# Side-chain replacements in a minibinder against Nep1

The target is ribosomal RNA small subunit methyltransferase Nep1 from Acidilobus.

Target sequence: METQKTLSSPLATSDDRGRVSESTDEEALPIAEDELMAKVTVVLLEAALELIPEQIAGHPQVVRTARRYGLRPGEMLLDAGIHWKAMRSLEAWWRRGRPDIVHLSLLNLLEKAPVREGLAEVFVHLQDGRVIAFSPGVRLPKNYDRFKGLMAQVLRVGRAPPEGEPLIWTAAKDLRGFLGNRGLILLSEDAEVEERPADIVREAYETGSAIGFGAFPRGPFSKDVLSLATKMVRIRGGEPLKAWDVACALSCALYDLAERLKG

Starting binder: SEDDEIMRALVQELAERLESGSDDQEEMIEIVRGMYERINNSKYTDEAEKVLFHVILYRDNVTAELFQAIEEMFKKADQ

Predicted structure:
């Protein structure tokens, strides 16, 4: 897969027949088929990641922590570990304010070779509908407070860094627009069909379907997400998996896929 | 007071069960009901509310009965 050419090729194209343009030497030739290799799209669905809502901005738990960091409430992420009392007044509070779920899940995917080398791409679908993209070159903070600060900027500004080449950006306004004609393989503990992670990843690679799993602590998927699912599967294992465990299982399966593609 | 000592013990026991992750929904409901009897008569009310909130947020499974018992606690505490 990846070569120095991915750094130079995105703008080379061109036209679209998938593979390739030129009146010059080999570097001017149409892009070879290996530069159009299928990628596996992984989406963290309905992620529990949001800025502090105005409804609770005046609550003492919010005001105290905003003052400590020298920030306005709307510049900070909602976090159940800090804002638990303020959150009781919010609709559906039990599924909100868990950036830690998103952080751990992303670290299990973004830090791994399949993503860094371009076999897989990772996206976060927010509960407000936006889909956030992550460059294969991004290095997320391992420190949770720094991660929260980074994602607060992304949610407020739409990208990070705020200027120059973005490493994190808004790819779509909603999941339907993001998926387009692609299918969605929805990972759900409620699914009747059980599959191994390796089979799930292979199917996504072969069909172009995205793989989605929930990045929220509890409750059902929304009707909108369910309506977009073209297949629902449960990962074989017998026990419910947390989001970061699903991310880990998918990463292992992506390593296996990468090995098979080499041979 | 007696209510304070009982509430503190209930908060501690619920926090321990939150960390264990065992399937103990009936025991947790009993603990929540004991807290309900005492929630407005104890100096540990904020600690009780915090641990109950964290059960909802951080425990992997919560039955509808446990969820409802916890919500009733929050309603009583808001009186």
């Amino acid at each position: 897969m990846e070569t120095q050419k991915t750094l130079s090729s995105p703008l080379a194209t061109s036209d679209d027949r998938g593979r390739v343009s030129e009146s010059t030497d080999e570097e001017a030739l149409p892009i070879a088929e290996d530069e159009l290799m299928a990628k596996v799209t992984v989406v963290l669905l309905e992620a529990a990641l949001e800025l502090i809502p105005e409804q609770i901005a005046g609550h003492p738990q919010v005001v105290r922590t905003a003052r400590r960091y020298g920030l306005r409430p709307g510049e900070m992420l909602l976090d159940a570990g800090i804002h638990w009392k303020a959150m009781r007044s919010l609709e559906a509070w039990w599924r909100r304010g868990r950036p830690d779920i998103v952080h751990l899940s992303l670290l299990n995917l973004l830090e791994k070779a399949p993503v860094r080398e371009g076999l897989a791409e990772v996206f976060v679908h927010l509960q407000d509908g936006r889909v956030i993209a992550f460059s294969p070159g991004v290095r997320l903070p391992k420190n949770y407070d720094r991660f929260k600060g980074l994602m607060a900027q992304v949610l407020r500004v739409g990208r990070a860094p705020p200027e120059g080449e973005p490493l994190i950006w808004t790819a779509a306004k909603d999941l339907r627009g993001f998926l387009g004609n692609r299918g969605l393989i929805l990972l759900s503990e409620d699914a009747e069909v059980e599959e191994r992670p390796a089979d799930i990843v292979r199917e996504a690679y072969e069909t172009g379907s995205a793989i989605g799993f929930g990045a929220f602590p509890r409750g059902p998927f929304s009707k909108d997400v369910l309506s977009l699912a073209t297949k629902m599967v449960r990962i074989r294992g017998g026990e419910p998996l947390k989001a970061w465990d699903v991310a880990c299982a998918l990463s292992c399966a992506l390593y296996d896929l990468a090995e098979r593609l080499k041979g | 007071s007696e209510d304070d000592e009982i509430m503190r013990a209930l908060v501690q026991e619920l926090a321990e069960r939150l960390e264990s992750g065992s399937d103990d929904q009936e025991e947790m409901i009993e603990i929540v009901r004991g807290m309900y009897e005492r929630i407005n008569n104890s100096k540990y009310t904020d600690e009780a509310e915090k641990v109950l909130f964290h059960v909802i947020l951080y425990r992997d499974n919560v039955t509808a009965e446990l969820f409802q018992a916890i919500e009733e606690m929050f309603k009583k505490a808001d009186q």

All structures here are computer models, and the effects on binding are predicted from them, not measured.

## Helix 3 and the adjoining loop

The first candidate, F53Y/Y58W, ranks worse than the starting binder. Both replacements are in the binder's helix 3, where F53 nestles among target W84, M87, R88 and W93, and Y58 lies against target R98 while hydrogen-bonding to the backbone of G81. An added hydroxyl or a larger ring might fit poorly, but the model cannot place this candidate reliably, and the two effects are not separated.

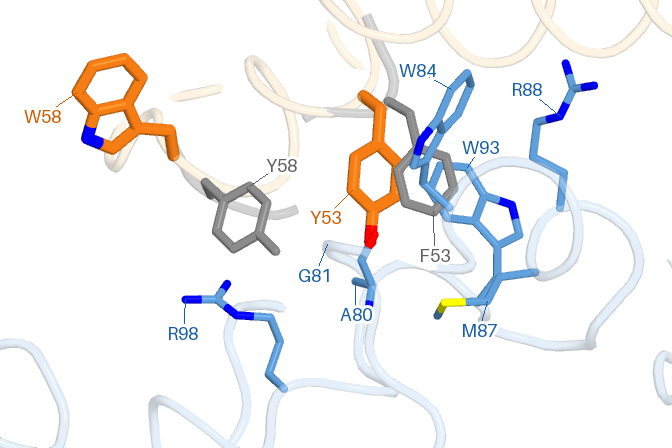
F53Y/Y58W beside target G81, W84, M87, R88, W93 and R98, with old side chains in gray, new ones in orange and target residues in blue. The close-ups each come from a single predicted structure, whose polar contacts are dashed; the discussion ignores those that don't recur across predictions.

E49L/R59D is also predicted to bind more weakly than the start. Binder E49, in helix 3, forms salt bridges with target K85 and R88, which leucine cannot do. R59, in the following loop, hydrogen-bonds through its backbone to target R218, and aspartate reverses its charge. No dependable pose emerges to show which change matters.

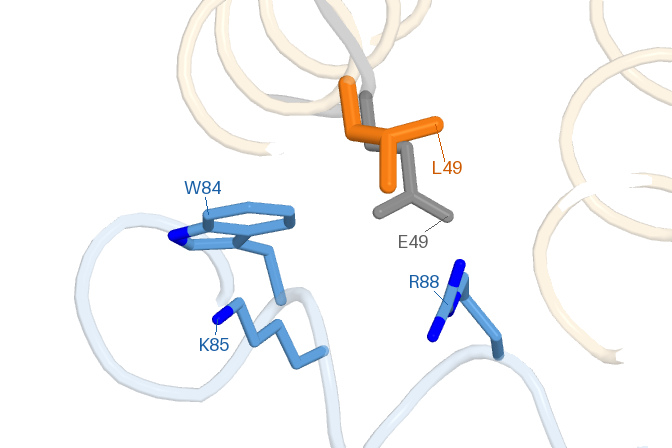
E49L near target W84, K85 and R88.

## Helix 1 and the contacts with target R88 and W94

E19N ranks better and becomes the working design. Neither glutamate nor asparagine at this helix 1 position keeps contact with the target. Binder Y58 gains a contact with target A80, but how removing a charge elsewhere would cause that is unclear.

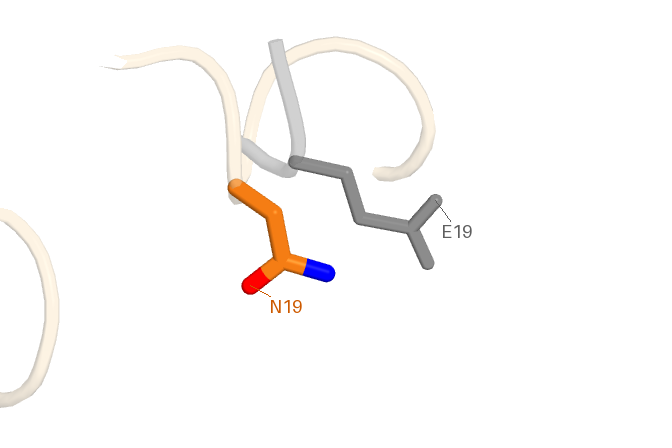
E19N, with no target residue close enough to draw.

With E49D/F67Y, the model considers binding far less likely. In the working design, binder E49 pairs with target R88, and F67 in helix 4 rests against target W94 and R218. Aspartate keeps the charge but shortens its reach, while tyrosine brings a polar group to an aromatic contact. Either could be costly, though the new pose is too uncertain to tell.

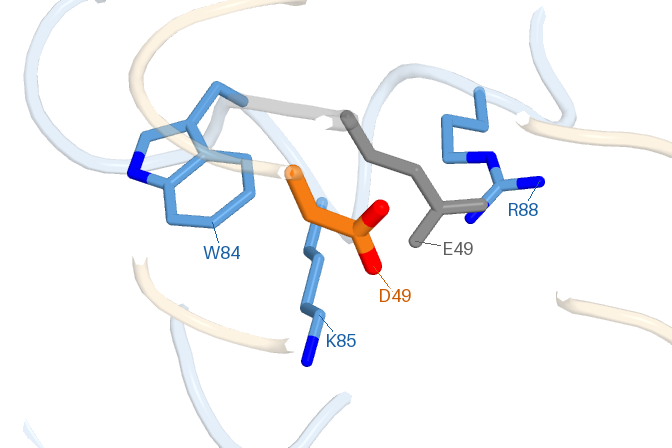
E49D near target W84, K85 and R88.

## The helix 3 face toward target A80, W93 and R98

Y58W on its own ranks worse than the working design and yields no trustworthy pose. The binder's tyrosine touches target A80 and R98 and hydrogen-bonds to the G81 backbone. Tryptophan is bulkier and carries its hydrogen-bond donor in a different place, so it probably cannot satisfy both the packing and the bond.

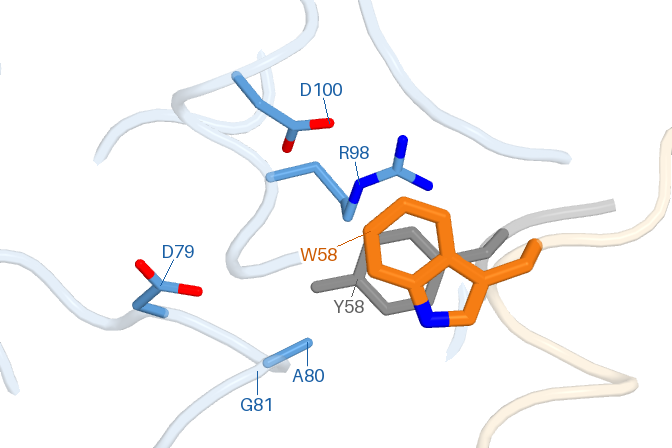
Y58W among target D79, A80, G81, R98 and D100.

N40K/I56V is predicted to bind more tightly, and both replacements are kept. Binder position 40 is in a loop and has no lasting target contact before or after. In helix 3, the smaller V56 preserves isoleucine's contacts with target W93 and W94 and its backbone hydrogen bond to R218. Binder L57 now reaches target P217, while binder H54 loses touch with target W84. The helix may sit a little differently, but neither replacement can be credited alone.

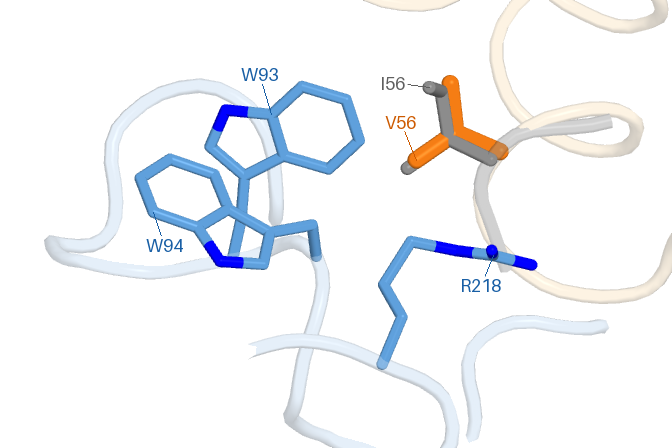
I56V beside target W93, W94 and R218.

K50Q/F53L/F67R ranks far worse, and the model finds no convincing placement for it. Binder K50 had lain against target W84, F53 against A80, W84, M87, R88 and W93, and F67 against W94. Losing two aromatic rings from this tryptophan-rich surface is a plausible cause, although the three replacements cannot be disentangled.

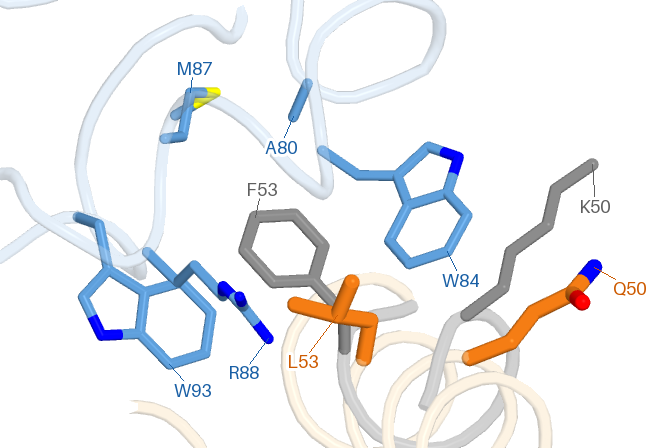
F53L and K50Q near target A80, W84, M87, R88 and W93.

L57M makes binding more likely, by the model, and joins the working design. Like leucine, the binder's methionine touches target A80, W93, W94, R98 and P217, and its backbone hydrogen-bonds to R98. The only shift is that binder V56 loses contact with target W94. With no new partners to explain the gain, one inference is that a flexible, unbranched chain fits the same hollow more comfortably.

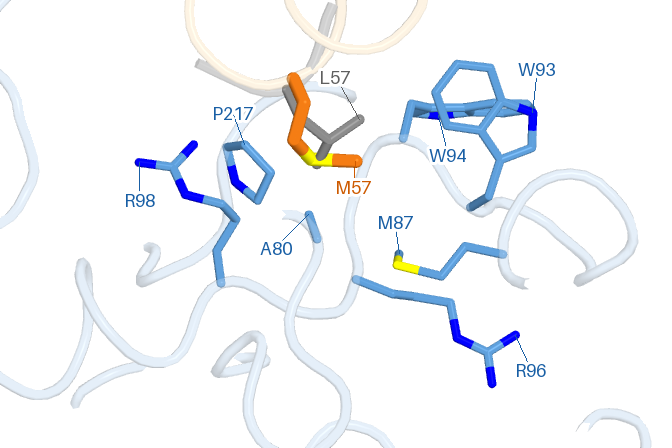
L57M among target A80, W93, W94, R98 and P217.

M57L/Y58E/F74R is predicted to bind far more weakly, with no reliable pose. Besides undoing the methionine, it swaps the ring that meets target A80, G81 and R98 for an acid. It also puts arginine in helix 4 where F74 lay against target R88 and W93, potentially bringing like charges together. Leucine served in earlier working designs, so the other two replacements are the likelier main causes.

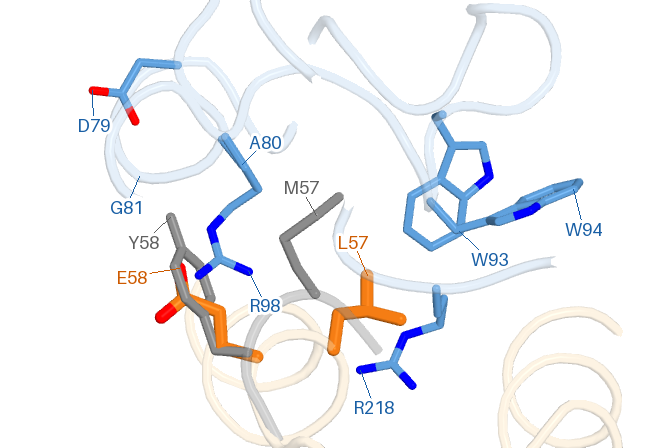
M57L and Y58E laid onto the earlier design's pose, near target D79, A80, G81, W93, W94 and R98.

## The loop near target R218 and the edges of the interface

R59A/E71Q/M73A ranks better and is carried forward. Binder A59 keeps the hydrogen bond to target R218, since that bond uses the backbone. In helix 4, E71 only grazes target W94 and Q71 grazes W93 and W94, while position 73 has no regular contact either way. Binder M57 loses its contact with target P217. Removing a positive charge near the target's arginine may help, but no candidate isolates that effect.

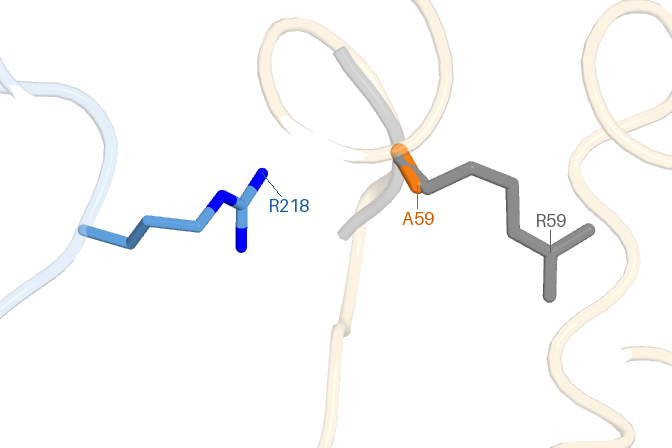
R59A next to target R218.

E49L alone leaves the ranking about the same, so the working design keeps glutamate. By now binder E49 has lost its earlier salt bridges and only brushes target W84 and R88, as does leucine. There seems to be little interaction left to lose.

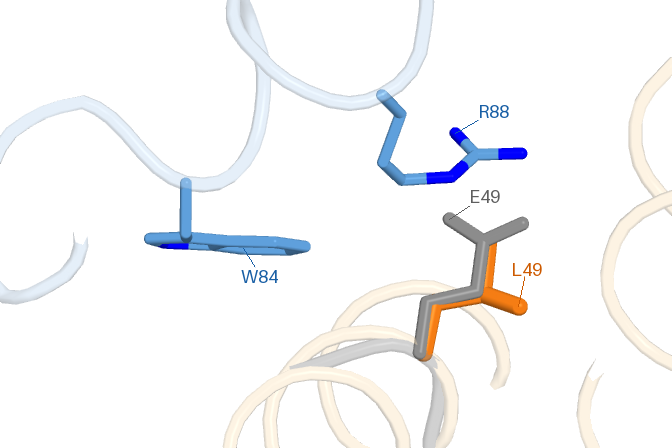
E49L near target W84 and R88.

Predicted binding is essentially unchanged by T63S, which is not adopted. This binder loop position makes no persistent target contact with either residue, and serine keeps the hydroxyl while dropping just a methyl group.

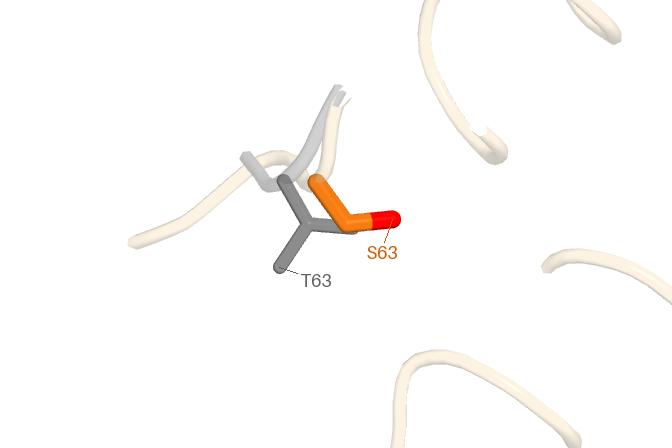
T63S, with no target residue within drawing range.

## Helices 4 and 2

F74Q ranks far worse. The binder's phenylalanine spans target R88 and W93, whereas glutamine keeps only the R88 contact. Since this is a single replacement with a modelled pose, it is good evidence that the ring's contact with the tryptophan matters.

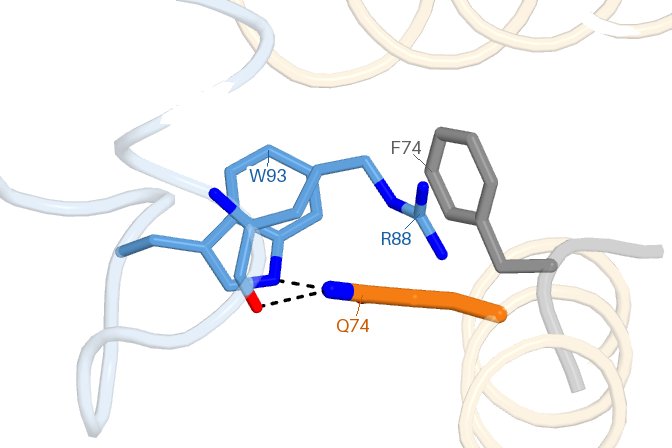
F74Q beside target R88 and W93.

I29V is about as likely to bind as the working design, by the model, and isoleucine stays. This small hydrophobic trim is in binder helix 2, where neither residue engages the target.

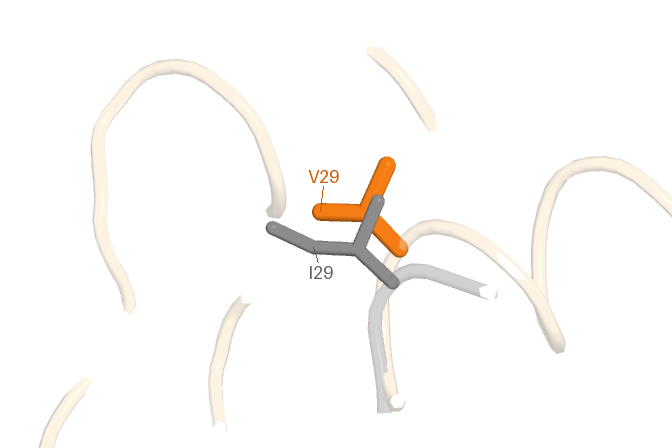
I29V, with no target residue near enough to show.

For F74V, the prediction is far weaker binding. The binder's valine loses target W93 and hardly reaches R88. Taken with glutamine, this suggests that hydrophobicity alone is not enough: position 74 appears to need the reach and flat face of a ring.

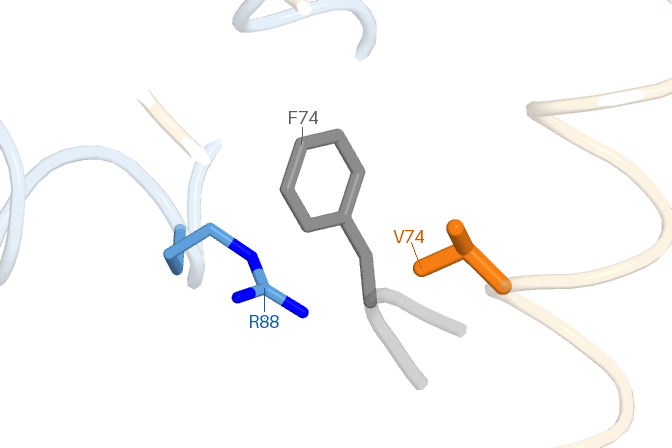
F74V near target R88, with the old binder laid onto the new pose.

## Helix 3 and its surroundings

T45A/L52A/N61T ranks far worse, and its pose is unresolved. Binder T45 and L52 in helix 3 have no consistent target contact, and loop residue N61 only skims target R218. Direct contacts therefore explain little. The replacements might disturb the binder's own packing or loop shape.

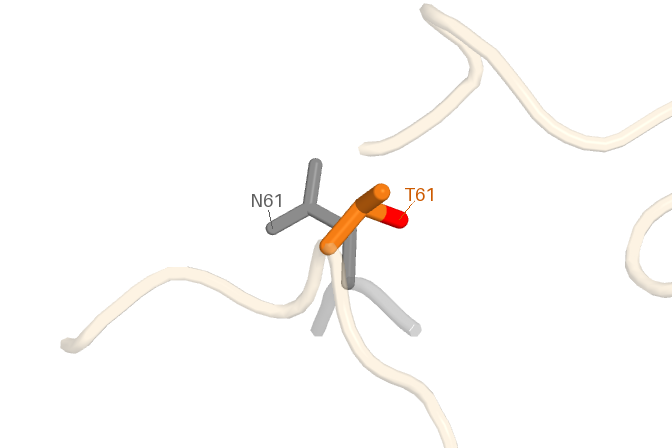
N61T, with no target residue close enough to appear.

D23T/Q25H/E49L is far less likely to bind, by the model. Binder positions 23, in a loop, and 25, in helix 2, stay clear of the target, and position 49 keeps its faint contact with target W84 and R88. E49L alone was neutral, which points to the other replacements or to the combination, but the contacts do not account for the drop.

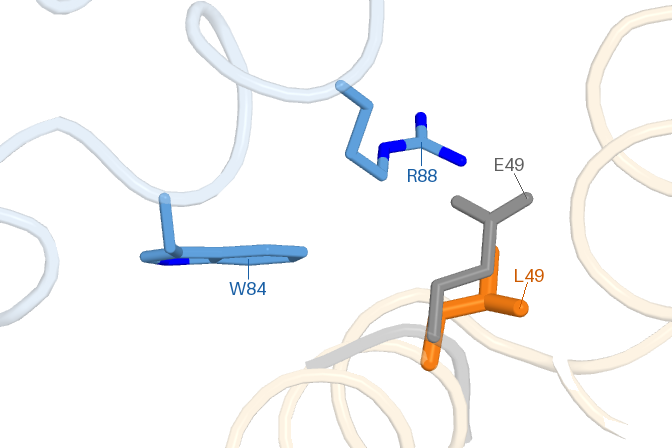
E49L from the D23T/Q25H/E49L candidate, near target W84 and R88.

## The whole interface

The best design overall carries E19N/N40K/I56V/L57M/R59A/E71Q/M73A. It ranks far better than the start, and its interface is predicted with confidence.

Final binder: SEDDEIMRALVQELAERLNSGSDDQEEMIEIVRGMYERIKNSKYTDEAEKVLFHVVMYADNVTAELFQAIQEAFKKADQ

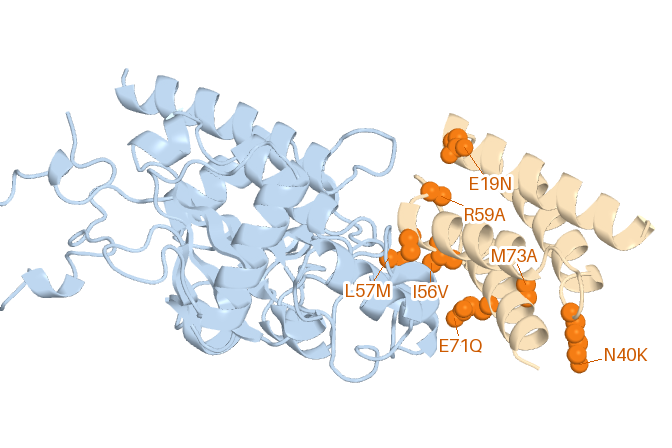
The final complex, with the target in pale blue, the binder in pale orange and side chains that differ from the start as orange spheres.

The predictions favor a hydrophobic, largely aromatic face on binder helices 3 and 4. Binder F53 covers target A80, W84, M87, R88 and W93, F67 meets W94, and F74 bridges R88 and W93. The case for phenylalanine is clearest at 74, since 53 and 67 were only changed alongside other positions. At binder position 57, methionine is preferred to leucine against target A80, W93, W94 and R98. At 58, tyrosine is preferred to tryptophan, probably for its fit and its bond to target G81.

Small side chains suffice at binder positions 56 and 59, whose backbones bond to target R218, and binder V62 leans on that same arginine. Binder K50 and H54 flank target W84. Around the rim, binder D46, D60 and D78 form salt bridges with target K85, K242 and R88, respectively, though none was varied.

The models argue against smaller, nonaromatic residues at 74, a bulkier ring at 58, and combinations that strip aromatics from the binding face. They also advise caution with grouped replacements away from that face, which can sharply weaken predicted binding even when the residues hardly meet the target.